# Shaping a minibinder for Ostreolysin A6

This site on Ostreolysin A6 poses a mixed chemical problem. Its β-strands and nearby loops set greasy side chains beside charged ones and exposed backbone, so a binder must cover nonpolar surface while replacing the hydrogen bonds that polar groups make with water.

Target sequence: MAYAQWVIIIIHNVGSQDVKIKNLKASWGKLHADGDKDAEVSASNYEGKIVKPDEKLQINACGRSDAAEGTTGTFDLVDPADGDKQVRHFYWDCPWGSKTNTWTVSGSNTKWMIEYSGQNLDSGALGTITVDTLKKGN

Starting 82-residue minibinder: QTIEEVLQELAKAKEVKKDSPAFKKLVELLKKKYGSGVVEKDLFKLVQEAKKGEYDDGERANQNTPEEKKARAIRYEVLKIL

All structures and outcomes here are computed predictions, untested in the laboratory. Each round mutates the parent, meaning the best design so far, and is judged against it.

## 1. K52R

Binder K52, in helix 3, only grazes target N138. What does arginine do here?

Result: The rank is about the same, and the parent stays. R52 finds no lasting contact, suggesting a peripheral position.

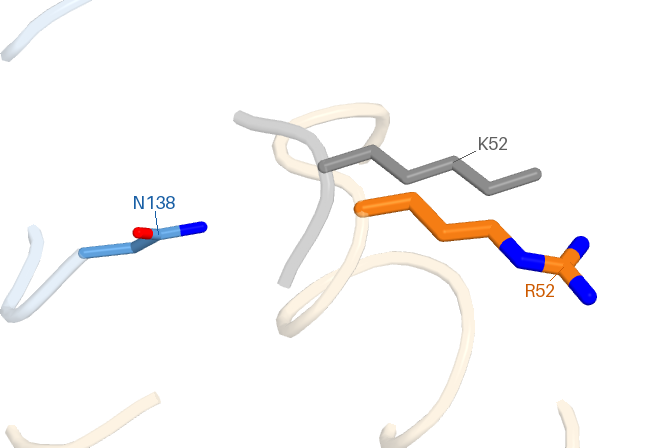
K52R near target N138, with the old side chain gray, the new one orange and target residues blue. The close-ups each come from a single predicted structure, whose polar contacts are dashed; the text goes by what most predictions agree on, which may be fewer bonds.

## 2. R60V

Binder loop residue R60 lies against target E115, forms a salt bridge with it, and pairs backbones with target Y116. How does valine fare?

Result: The design ranks far higher and becomes the parent. V60 keeps the packing and backbone bond without the salt bridge. Binder G58 gains a backbone bond to target Y116, and binder Y76 a hydrogen bond to target E115, although bonds to target K136 and N138 disappear. Valine favors extended backbone, which may help the loop align with the target strand.

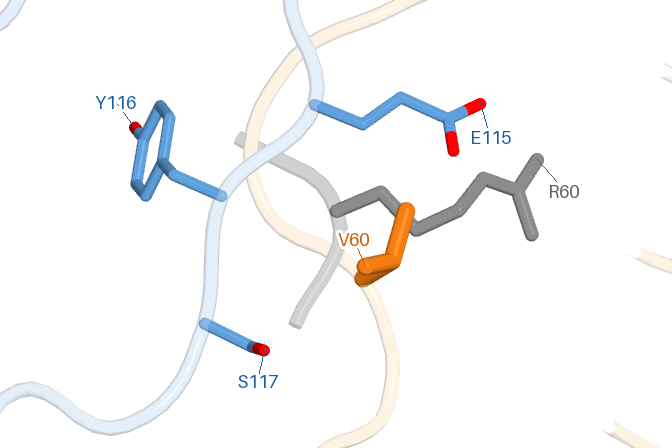
R60V beside target E115, Y116 and S117, with the old binder laid onto the new pose.

## 3. K80L

In helix 4, binder K80 touches target G15 and L134 and hydrogen-bonds to the target backbone at V14 and G137. What happens with leucine?

Result: Predicted affinity is essentially unchanged, so lysine stays. L80 keeps all but the V14 bond, while binder L79 leaves target L134. The charge seems dispensable.

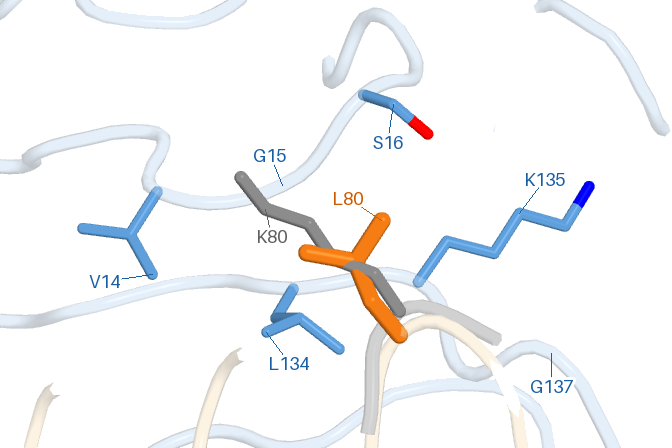
K80L near target V14, G15, L134 and G137.

## 4. E59Q and K80W

Binder loop residue E59 rests on target Y116 and hydrogen-bonds to target Q119, while binder K80 meets target V14, G15, L134 and G137. What if they become glutamine and tryptophan?

Result: The pair ranks far worse and is dropped. Q59 disengages, W80 shifts toward target S16 and N138, and binder G58 and V60 lose their backbone bonds to target Y116. Disrupted strand pairing is a plausible cause, but neither mutation can be blamed alone.

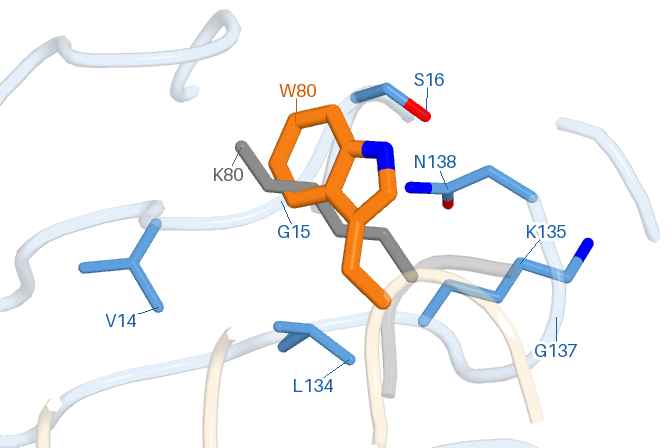
K80W near target G15, S16, L134 and N138.

## 5. Y76F

Binder Y76, in helix 4, nestles among target V14, M113, D132 and L134 and hydrogen-bonds to target E115 and D132. What does removing its hydroxyl do?

Result: The mutant is predicted to bind far worse, and tyrosine stays. F76 retains the packing but loses the hydrogen bonds, and a new salt bridge from binder R72 to target D132 does not compensate. The hydroxyl probably satisfies carboxylates that the ring shields from water.

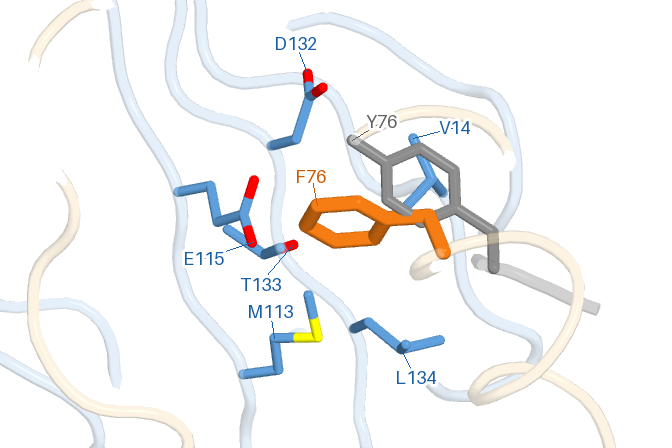
Y76F among target V14, M113, E115, D132 and L134.

## 6. G58A

Binder loop residue G58 makes backbone hydrogen bonds with target I114 and Y116. What follows from adding a methyl group?

Result: It ranks lower, so glycine remains. A58 keeps those bonds, but binder D57 and L79 lose contact with target M113. Even a small side chain may alter how the loop sits.

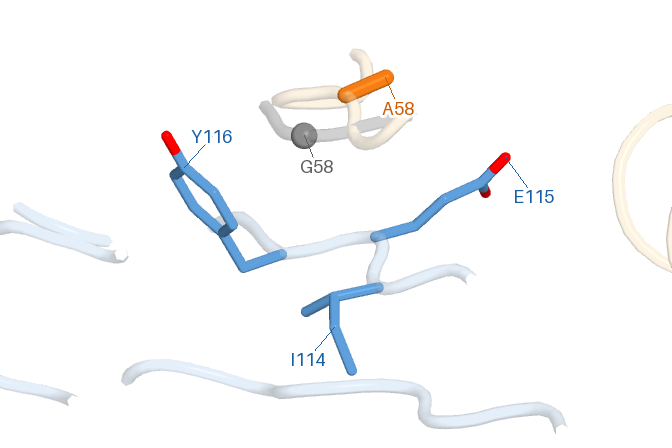
G58A beside target I114, E115 and Y116.

## 7. G58W

Binder G58 meets target I114 and Y116 through backbone alone. How does a large aromatic side chain fare?

Result: Predicted affinity is far lower, and the parent stands. W58 touches target E115 but loses the backbone bond to Y116, suggesting that its bulk pries at the pairing.

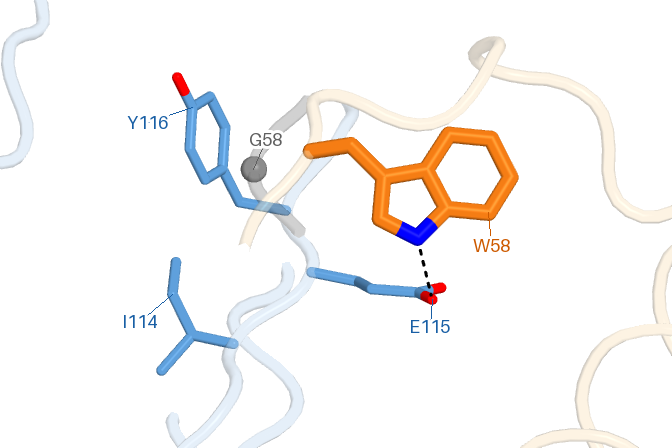
G58W beside target I114, E115 and Y116.

## 8. Y55K

Binder loop residue Y55 covers target M113 and hydrogen-bonds to target E115. What does a positive charge do near that glutamate?

Result: By the model, this design is less likely to bind, and it is set aside. K55 merely brushes target R88, G107 and T110, forming no salt bridge with E115. Losing tyrosine's contacts likely explains the drop.

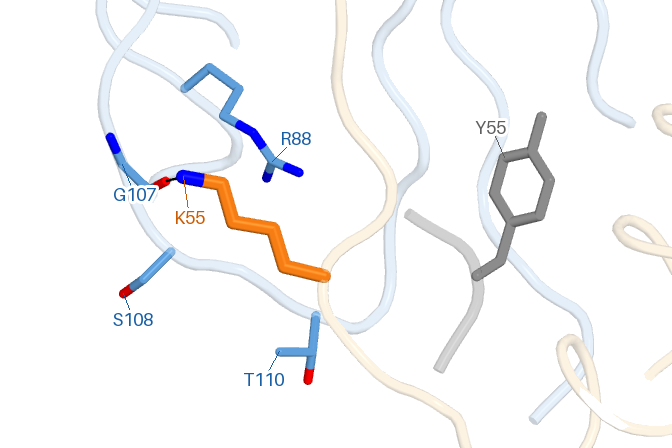
Y55K near target R88, G107 and T110, with the old binder laid onto the new pose.

## 9. G58K

What if binder G58, paired with the target backbone at I114 and Y116, becomes a long, flexible lysine?

Result: The mutation ranks worse and is not kept. K58 preserves the pairing and reaches target E115, but binder D57 and L79 again leave target M113. The resemblance to alanine suggests a need for glycine's small size or backbone freedom.

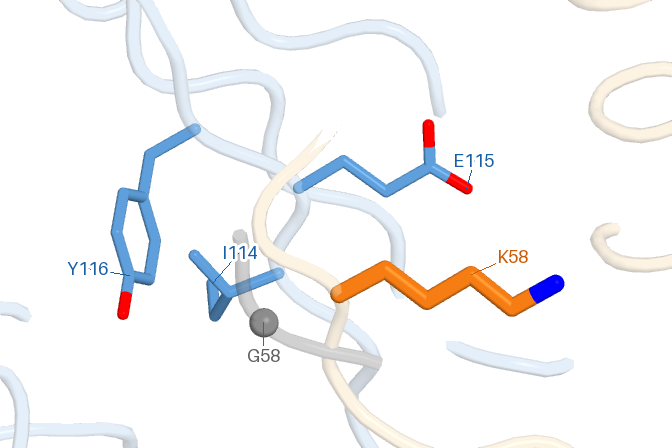
G58K beside target I114, E115 and Y116.

## 10. L79M

Binder L79, in helix 4, sits against target M113 and L134 and makes a backbone bond with target G137. How does methionine compare?

Result: The two rank about equally, and leucine stays. M79 keeps these contacts and adds target K136. Either nonpolar chain appears adequate for this greasy patch.

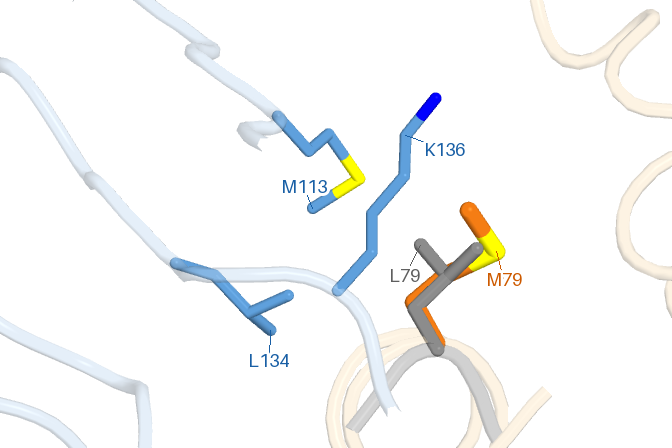
L79M near target M113, L134 and K136.

## 11. Y55F

Binder Y55 offers its ring to target M113 and its hydroxyl to target E115. What happens with the ring alone?

Result: Predicted affinity is lower, so the parent is retained. F55 still covers M113 and gains a backbone bond to target K136, but cannot hydrogen-bond to E115. Lysine also loses that bond, which points to a role for the hydroxyl.

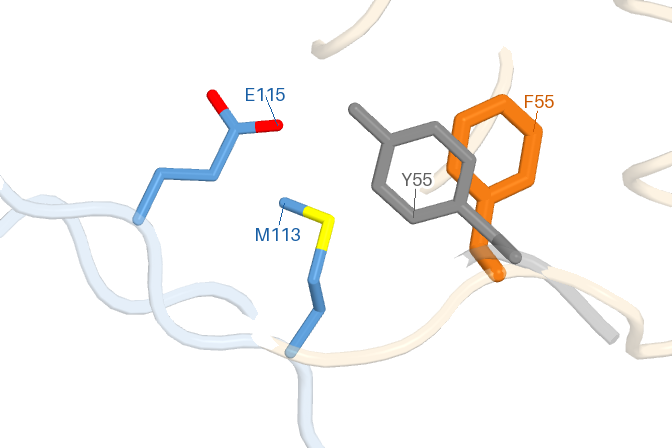
Y55F beside target M113 and E115.

## 12. Q63W

Binder loop residue Q63 has no persistent contact with the target. What does tryptophan change?

Result: This design ranks better and takes over as parent. W63 spreads across target E115, Y116, S117, T130 and D132. Binder V60 gains a backbone bond to target S117, and binder R72 a salt bridge with target D132. The broad ring probably helps by covering more of the sheet.

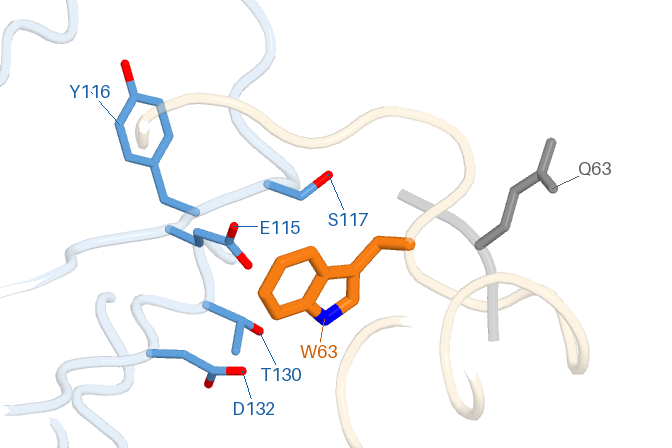
Q63W with target E115, Y116, S117, T130 and D132.

## 13. D57G and T65S

In the binder loop, D57 forms a salt bridge with target R88, touches target M113 and I114, and hydrogen-bonds to the latter's backbone. Binder T65 has no regular target partner. How do glycine and serine fare together?

Result: The pair is predicted to bind better, and both carry forward. G57 only skims the target and S65 stays unengaged, but the backbones of binder D56 and Y55 now bond to target R88 and K136, respectively. The loop may settle more comfortably, though the mutations' effects cannot be separated.

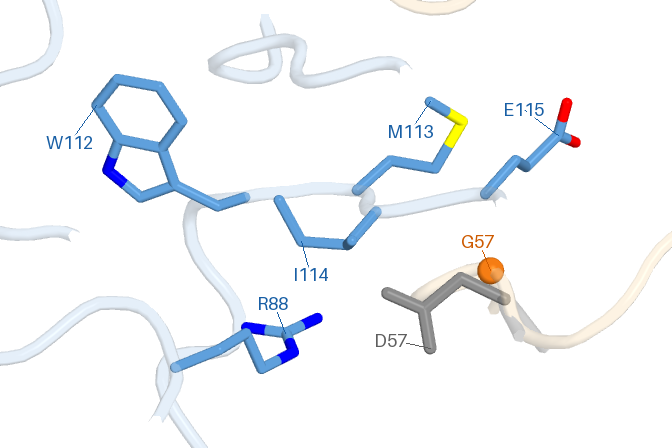
D57G near target R88, M113, I114 and E115.

## 14. E59M

Binder E59 leans on target Y116 and hydrogen-bonds to target Q119. What does nonpolar methionine do?

Result: The rank hardly moves, and glutamate stays. M59 keeps only the Y116 contact, so the hydrogen bond seems to contribute little.

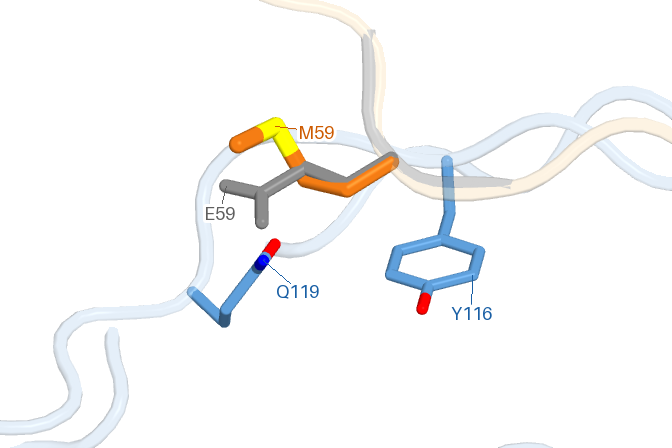
E59M beside target Y116 and Q119.

## 15. R72Y

From helix 4, binder R72 forms a salt bridge with target D132. How does tyrosine compare?

Result: It ranks far lower and is discarded. Y72 scarcely reaches target E115 and D132. This acidic patch probably favors arginine's charge and reach.

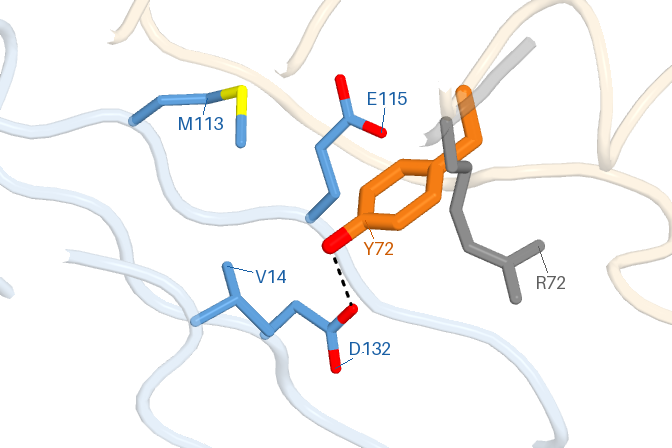
R72Y near target V14, M113, E115 and D132.

## 16. E59N

What if binder E59, which contacts target Y116 and Q119, becomes the shorter, neutral asparagine?

Result: Predicted binding is much the same, and the parent remains. N59 preserves both packing and hydrogen bonding, suggesting that negative charge is unnecessary.

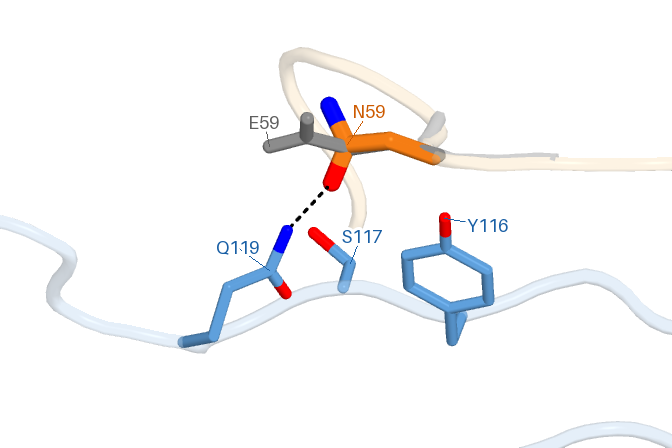
E59N beside target Y116, S117 and Q119.

## 17. L82T

The binder's terminal L82 makes a backbone hydrogen bond with target N138. What does threonine change?

Result: The design ranks about level with the parent, which stays. T82 loses the bond and only brushes N138, so this contact appears minor.

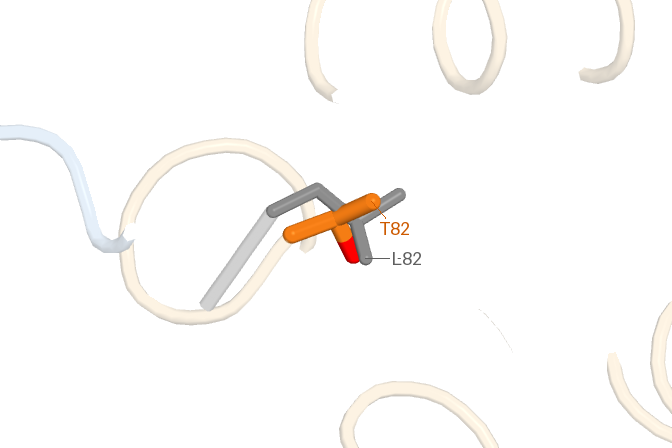
L82T, with no target residue close enough to draw.

## 18. E59K

Binder E59 touches target Y116 and hydrogen-bonds to target Q119. What does reversing its charge do?

Result: Predicted affinity holds about steady, and the mutation is not adopted. K59 lies against both residues without the hydrogen bond. Charge seems unimportant here.

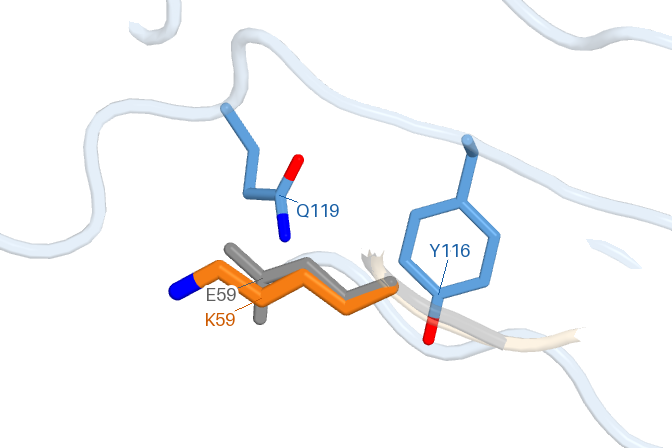
E59K beside target Y116 and Q119.

## What this target wants

The best design carries D57G, R60V, Q63W and T65S. It ranks far higher than the start, and its interface is predicted with confidence.

Final sequence: QTIEEVLQELAKAKEVKKDSPAFKKLVELLKKKYGSGVVEKDLFKLVQEAKKGEYDGGEVANWNSPEEKKARAIRYEVLKIL

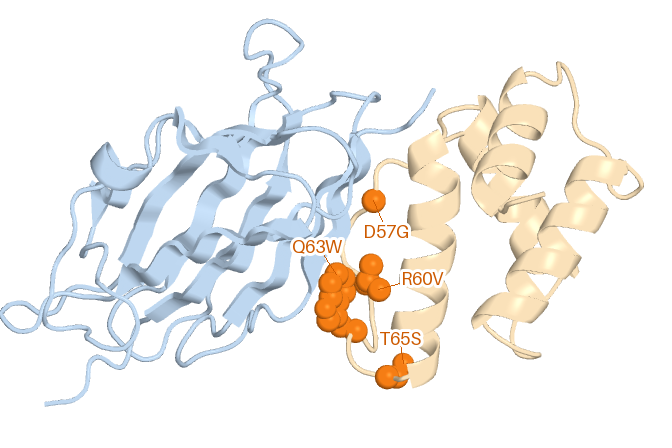
The final complex, with the target pale blue, the binder pale orange and side chains that differ from the start as orange spheres.

The predictions favor a binder loop that pairs with the target backbone at I114 and Y116, using glycine at binder position 58, valine rather than arginine at 60, and tryptophan at 63 to cover the sheet. Binder G57 and S65 are favored as a pair.

Around the target's acidic E115 and D132, they favor the hydroxyls of binder Y55 and Y76 and the charge of binder R72. Binder R75 also bridges to E115, though it goes untested. Target M113 and L134 accept leucine or methionine at binder position 79.

Binder positions 52, 59, 80 and 82 tolerate the single mutations tried. The changes to avoid, by these predictions, are adding a side chain at 58, removing the hydroxyl at 55 or 76, trading R72 for tyrosine, and combining E59Q with K80W.